Side-chain swaps in a minibinder against a fish C-type lectin domain protein

The target is a C-type lectin domain-containing protein from the Otophysi fishes, possibly just one domain of it.

Target sequence: SSLSSLRVTTLLIVFLKVTDTHFKGSLLIFDQCSPAEIPLVLIKQNKTWREALRYCRKNHVDLVSVENETVQNWVEIIAKNASTDNVWVGLRHTCTMGFWFWVSGNSICYQNWAPGNGTGVEDCSKGERTGGVQTGSMKWISLLEYKNLNFICSTN

Its site includes a helix bearing Trp49, Arg50, Arg54 and Arg57, and a stretch of strands and loops from Arg92 to Ile108. The binder has 63 residues and three helices.

Starting binder: MSKKKRKKIAEIITRLAEDFGLIPEPDEVKNYSDEEVIEEYTDKLYDKFKKYGKEEKFLKFVQ

In silico complex, binder last:
């Protein structure tokens, strides 16, 4: 009984967005997404990038790695509550090797850089660069790691 | 290599190892010598940089 009420919503079987209302799910029809809890938390404390990294790894899972559009959409929802103009994410550039990476260890495939940012040619003269999300545009920007900002941890 | 170069390499390796989550607690390597940091983390970082195609650049850096 309750399983059939999940048909259009949390379909466990194989229907997804391809059916009628067709673009809503895969594998099993569900009448609603219980909004999967966003597996992110905004921390409204002002910390440097490294302090934020340590906080997330101690208290949650990690600084968020925005590896696809789904995660970006979640970031956009919660970053609206930030008290700083930018929020830290798990973007790190290494001046020694000259490239950007996610602290998760995965390559940057999905990109959402603001114009002029993330080009791979960073100004390293004032220190290492890290990445944040502008709360107005939701684009990614390169910042010096010592700025004190709110930040987003992944929880899962 | 010179002692000065080794110290610089160890500092950078420590930060990179932390970035990639290879040092679970900042205090874990507090008492490591520069040589110990390099020995412990060079191979682990090599594996991380291999995923980015940067392993040869990394090897040149640590030599």
């Amino acid at each position: 009984s309750s399983l059939s009420s999940l048909r259009v919503t949390t379909l466990l079987i194989v229907f997804l967005k391809v059916t009628d209302t067709h673009f809503k799910g895969s594998l099993l029809i569900f009448d609603q997404c219980s909004p999967a809890e966003i597996p992110l938390v905004l921390i409204k404390q002002n910390k440097t990038w490294r302090e934020a990294l340590r906080y997330c790894r101690k208290n949650h899972v990690d600084l968020v790695s925005v590896e696809n559009e789904t995660v970006q959409n979640w970031v956009e929802i919660i970053a609206k509550n930030a008290s700083t103009d930018n929020v830290w994410v798990g973007l790190r550039h290494t001046c020694t090797m000259g490239f950007w990476f996610w602290v998760s260890g995965n390559s940057i495939c999905y990109q959402n850089w603001a114009p002029g940012n993330g080009t791979g040619v960073e100004d390293c003269s004032k220190g290492e660069r890290t990445g944040g999300v502008q709360t107005g545009s939701m684009k990614w920007i390169s910042l010096l790691e010592y700025k004190n900002l709110n930040f987003i941890c992944s929880t899962n | 290599m010179s002692k000065k170069k080794r110290k610089k390499i160890a500092e950078i390796i420590t930060r990179l190892a932390e970035d990639f989550g290879l040092i679970p607690e900042p205090d874990e390597v507090k008492n490591y010598s520069d040589e110990e940091v390099i020995e412990e983390y060079t191979d682990k970082l090599y594996d991380k940089f291999k995923k980015y195609g940067k392993e040869e650049k990394f090897l040149k850096f640590v030599q």

All structures and binding effects here are computed predictions, not experimental findings. Each mutant makes one swap in the parent sequence, meaning the best design so far.

Problem: Phe49, in binder helix 2, rests against the target's Met97 and Phe99. What does Phe49Trp do?

Solution: The swap is predicted to diminish binding. Tryptophan keeps both contacts and adds the target's Phe101, so lost contacts are not the explanation. The larger ring may fit less comfortably.

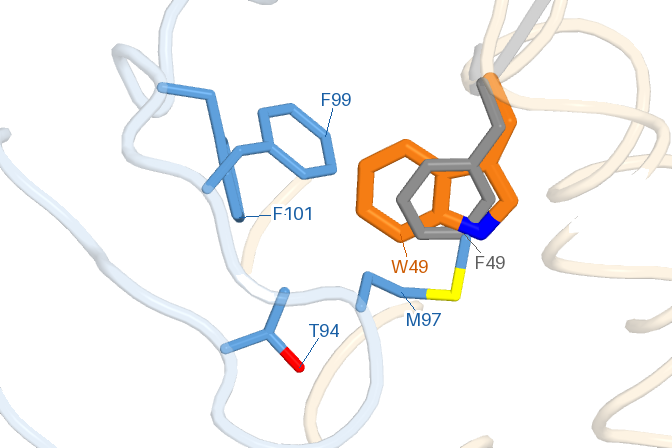
Phe49Trp near the target's Met97, Phe99 and Phe101, with the old side chain gray, the new one orange and target residues blue. Dashes in these pictures mark polar contacts in a single prediction; a bond that most other predictions lack is treated as absent in the text.

Problem: Phe20, in binder helix 1, lies against the target's Phe101 and Gly105. How does Phe20Tyr fare?

Solution: It is predicted to diminish binding sharply. Tyrosine keeps Phe101 but loses Gly105, and binder Glu18 loses its bonds to the target's Arg54 and Arg57. The added hydroxyl probably lacks room and displaces its neighbors.

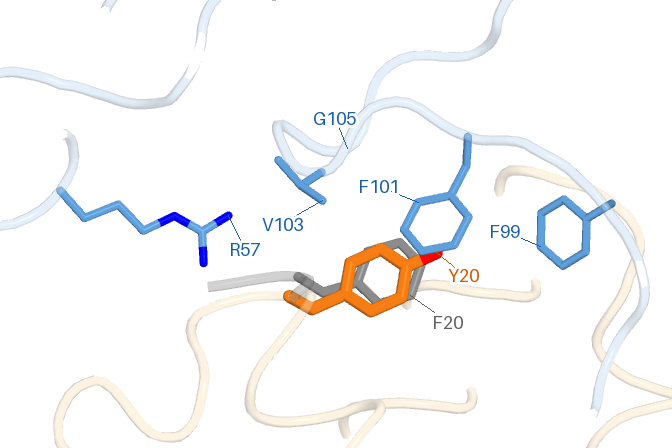
Phe20Tyr with the target's Phe101, Val103 and Gly105.

Problem: Binder Glu18, in helix 1, forms salt bridges with the target's Arg50 and Arg54, and its backbone hydrogen-bonds to Arg57. What follows from Glu18Tyr?

Solution: Predicted binding falls steeply. Tyrosine packs and hydrogen-bonds with Arg50 alone. A neutral ring cannot form salt bridges, which likely matters among so many arginines.

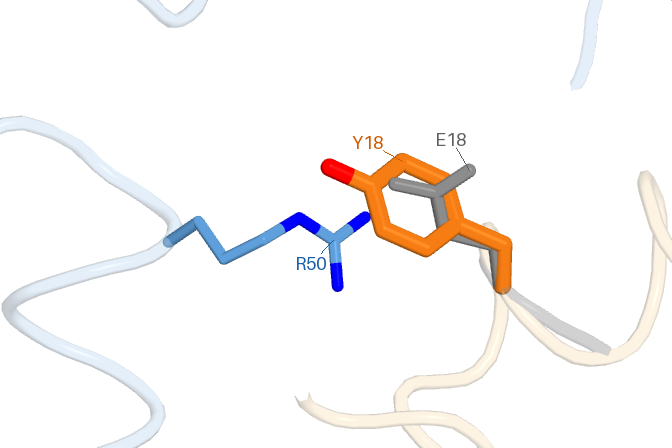
Glu18Tyr beside the target's Arg50, with the old binder overlaid on the new pose.

Problem: Binder Phe49 contacts the target's Met97 and Phe99. What about Phe49Tyr?

Solution: This mutant is predicted to diminish binding. Both contacts survive, though binder Asp19 leaves the target's Trp49. Tyrosine and tryptophan each add bulk and a polar group, which may suit this greasy patch poorly.

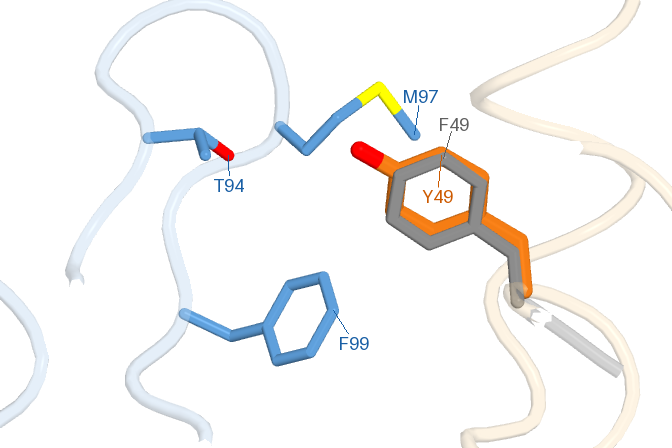
Phe49Tyr with the target's Thr94, Met97 and Phe99.

Problem: Glu18Arg reverses the binder charge that pairs with the target's Arg50 and Arg54. What is the effect?

Solution: The swap is predicted to diminish binding greatly. Both salt bridges and the bond to Arg57 disappear, and the new arginine sits close to Arg50. Repulsion probably compounds the loss.

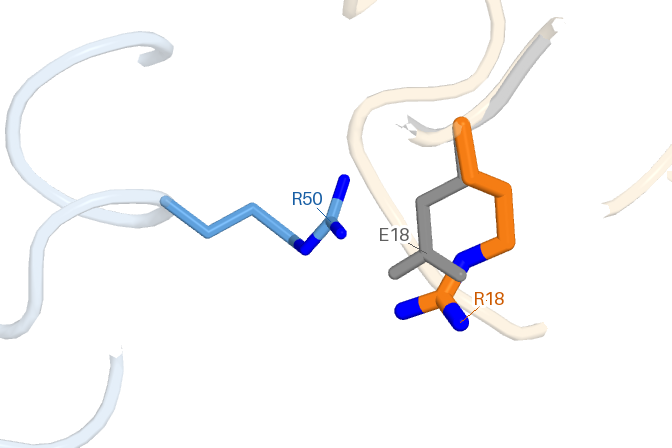
Glu18Arg beside the target's Arg50, with the old binder overlaid on the new pose.

Problem: Asp19, in binder helix 1, makes salt bridges with the target's Arg50 and Arg92, packs against Trp49 and Phe101, and bonds to Arg57 through its backbone. How does Asp19Glu compare?

Solution: Weaker binding is predicted. Glutamate retains the salt bridges but trades packing on Phe101 for packing on Arg50. Charge alone seems insufficient, and the shorter side chain may fit better.

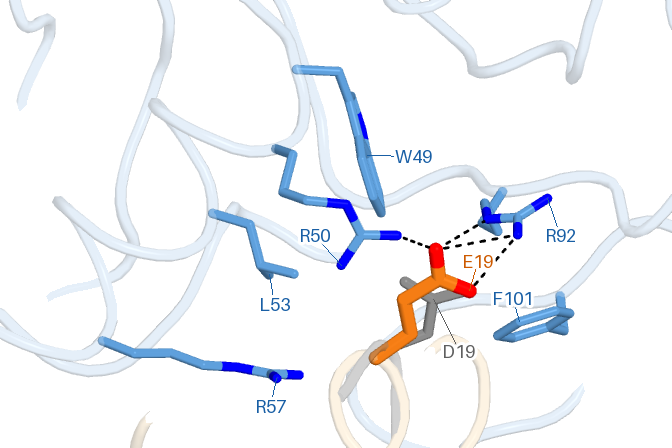
Asp19Glu among the target's Trp49, Arg50, Arg92 and Phe101.

Problem: Asp19Asn keeps the size of the binder residue bridging the target's Arg50 and Arg92 but removes its charge. What happens?

Solution: It is predicted to diminish binding. Asparagine hydrogen-bonds to the target's Arg92 and Thr94 but loses both salt bridges and, like glutamate, the Phe101 contact. The position appears to need aspartate's length and charge together.

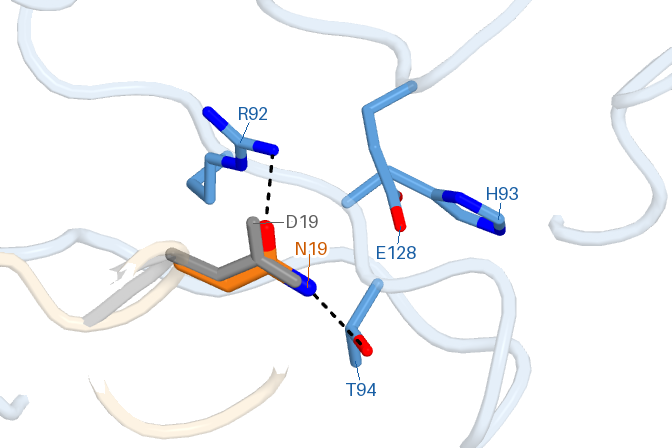
Asp19Asn near the target's Arg92 and Thr94, with the old binder overlaid on the new pose.

Problem: Pro26, in a binder loop, leans on the target's Arg54. Does Pro26Val matter?

Solution: Predicted binding hardly moves. Valine only grazes Arg54, suggesting that this contact contributes little.

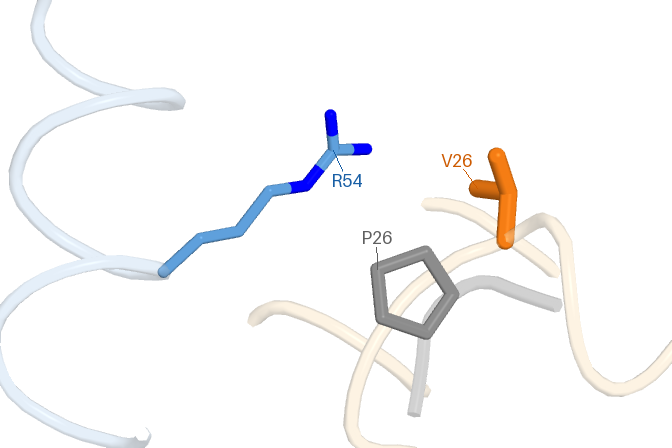
Pro26Val beside the target's Arg54.

Problem: Phe58, in binder helix 3, touches the target's Met97. What does Phe58Met do?

Solution: Modelled binding stays about level. Methionine maintains the contact, so a flexible nonpolar side chain seems to serve as well as a ring.

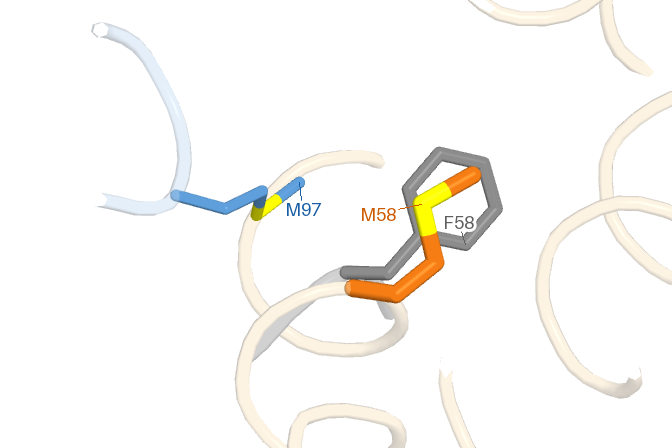
Phe58Met beside the target's Met97.

Problem: Glu18Asp shortens the binder acid that spans the target's Arg50 and Arg54. How does it fare?

Solution: It is predicted to diminish binding severely. Aspartate holds only the Arg50 salt bridge. All three replacements here lose Arg54 and Arg57, which suggests that glutamate's reach matters along with its charge.

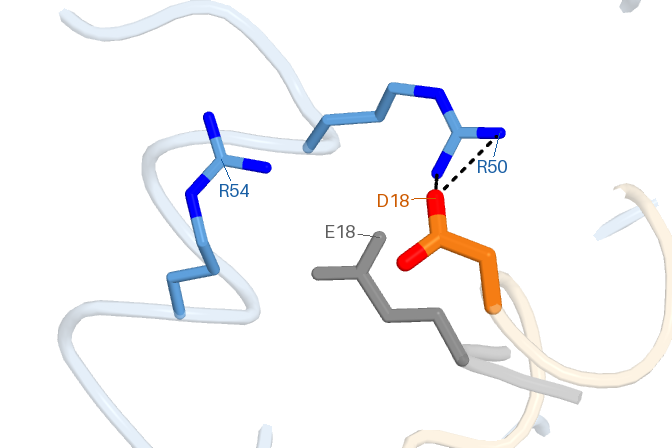
Glu18Asp with the target's Arg50 and Arg54.

Problem: Leu16, in binder helix 1, just brushes the target's Thr94. What comes of Leu16Trp?

Solution: The swap is predicted to boost binding, and this mutant becomes the parent sequence. Tryptophan hydrogen-bonds to Thr94 and packs against Thr94, Thr96 and Met97. Its broad ring probably covers surface that leucine leaves unused, outweighing binder Asp19's lost contact with the target's Trp49.

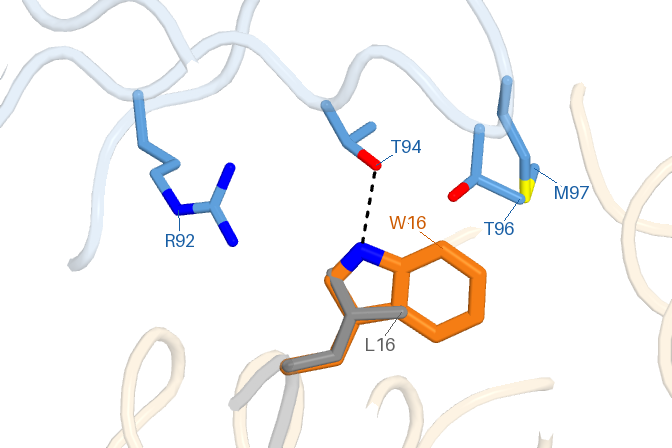
Leu16Trp with the target's Thr94, Thr96 and Met97.

Problem: Glu25, in a binder loop, has no lasting contact with the target. What does Glu25Asp change?

Solution: Binding is predicted to stay much the same. Aspartate makes no steady contact either, so length probably matters little here.

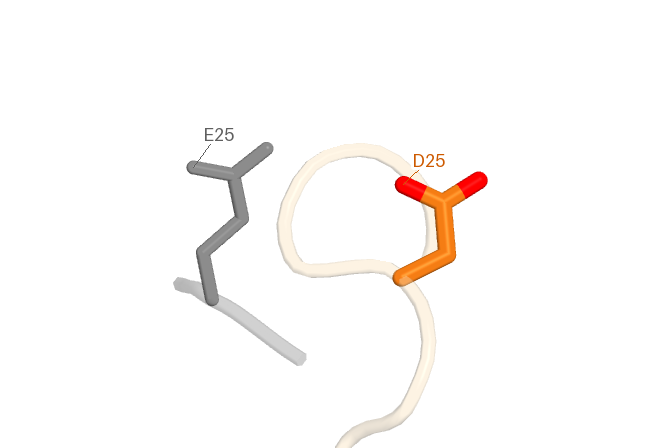
Glu25Asp, with the old binder overlaid on the new pose and no target residue near enough to draw.

Problem: Lys54, in binder helix 3, lies along the target's Met97 and Phe99. How does Lys54Gln compare?

Solution: No appreciable change in binding is predicted. Glutamine keeps Phe99 and loses Met97, so the positive charge appears dispensable.

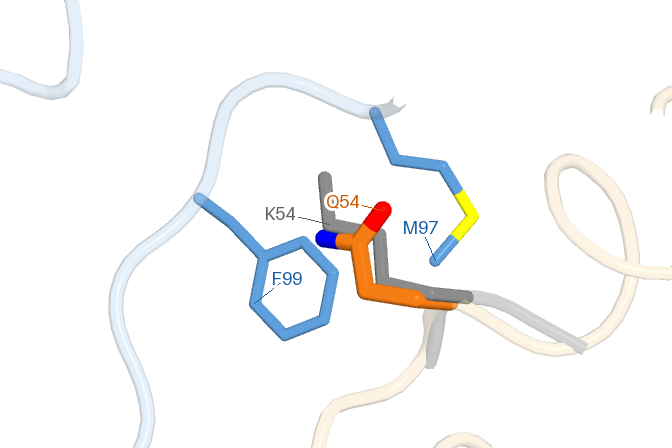
Lys54Gln with the target's Met97 and Phe99.

Problem: Arg15, in binder helix 1, sits close to the target's Arg92. What is the effect of Arg15Val?

Solution: It is predicted to boost binding, and the new parent sequence carries both Val15 and Trp16. Valine only skims the target's Arg50 and Arg92, while binder Glu18 gains packing on Arg50. The benefit likely comes from removing a repelling charge.

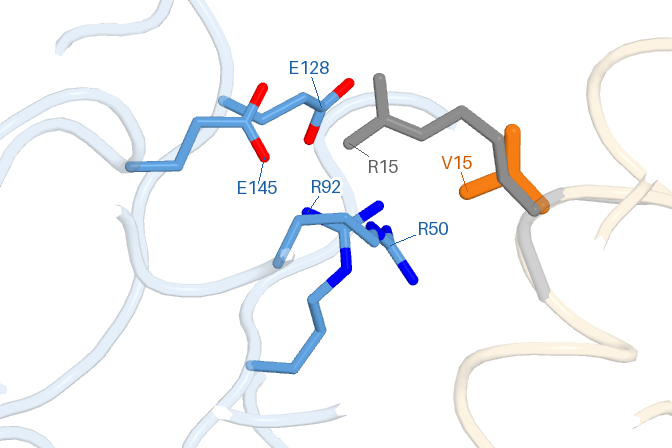
Arg15Val with the target's Arg50, Arg92 and Glu145.

Problem: Lys51, in binder helix 2, hydrogen-bonds to the target's Asn106 and, through its backbone, to Ser107. What does Lys51Arg do?

Solution: Predicted binding is essentially unchanged. Arginine makes the same two bonds, so either long, basic side chain seems adequate.

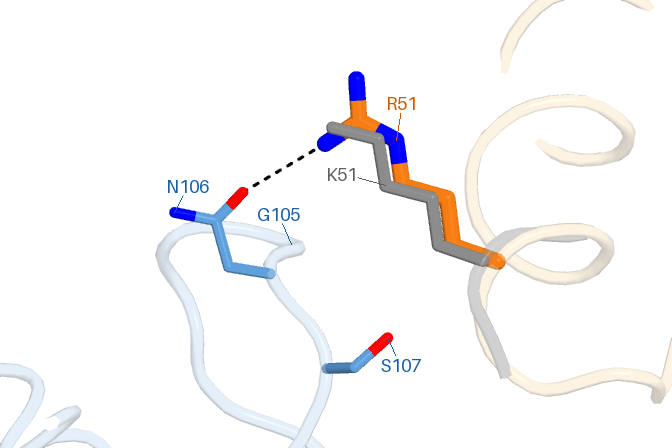
Lys51Arg with the target's Gly105, Asn106 and Ser107.

Problem: Binder Lys54 rests on the target's Phe99 in the current parent sequence. What about Lys54Arg?

Solution: This swap is predicted to diminish binding. The Phe99 contact persists, while binder Glu18 loses its packing on the target's Arg50. The local contacts offer no clear explanation, though arginine's tip is bulkier than that of lysine or glutamine.

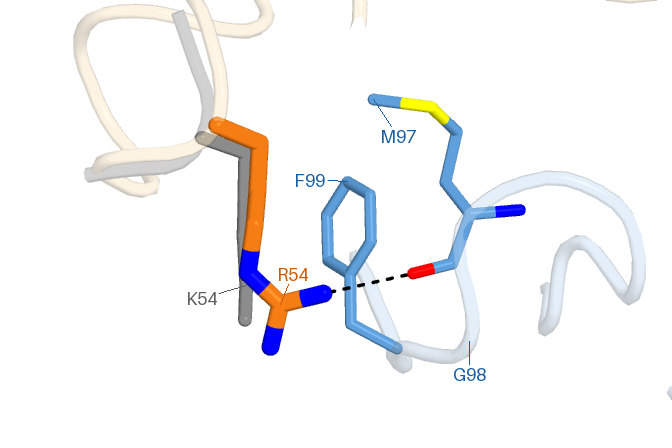
Lys54Arg with the target's Met97, Gly98 and Phe99.

The best design combines Arg15Val and Leu16Trp. It is predicted to bind far better than the starting binder, with a confidently modelled interface.

Final binder: MSKKKRKKIAEIITVWAEDFGLIPEPDEVKNYSDEEVIEEYTDKLYDKFKKYGKEEKFLKFVQ

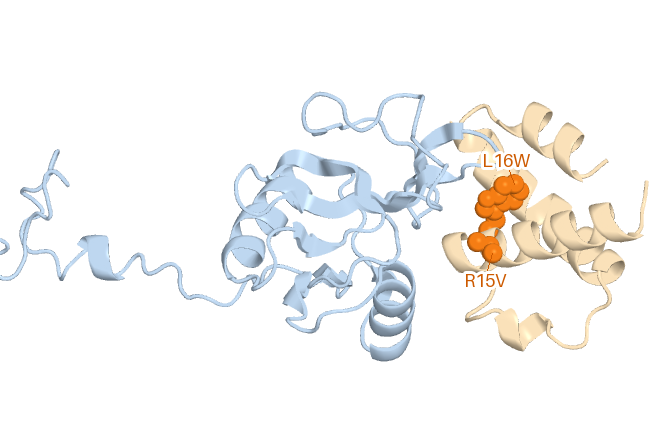
The final complex, with the target pale blue, the binder pale orange and the side chains that differ from the start as orange spheres.

Against this target, the predictions favor two precisely sized acids in binder helix 1: Glu18 for the target's Arg50 and Arg54, and Asp19 for Arg50 and Arg92. Next to them, they favor an uncharged residue such as valine at position 15 and tryptophan at 16 to cover the target's Thr94, Thr96 and Met97. Phenylalanine is preferred at binder positions 20 and 49, facing the target's Phe101 and Phe99 respectively. Binder Tyr52, Lys57 and Phe61 also contact the target, but their importance is untested.

Binder positions 25, 26, 51 and 58 tolerate the swaps tried, and 54 accepts glutamine. The predictions argue against positive charge facing the target's arginines, resizing or neutralizing either acid, enlarging the rings at 20 and 49, and arginine at binder position 54.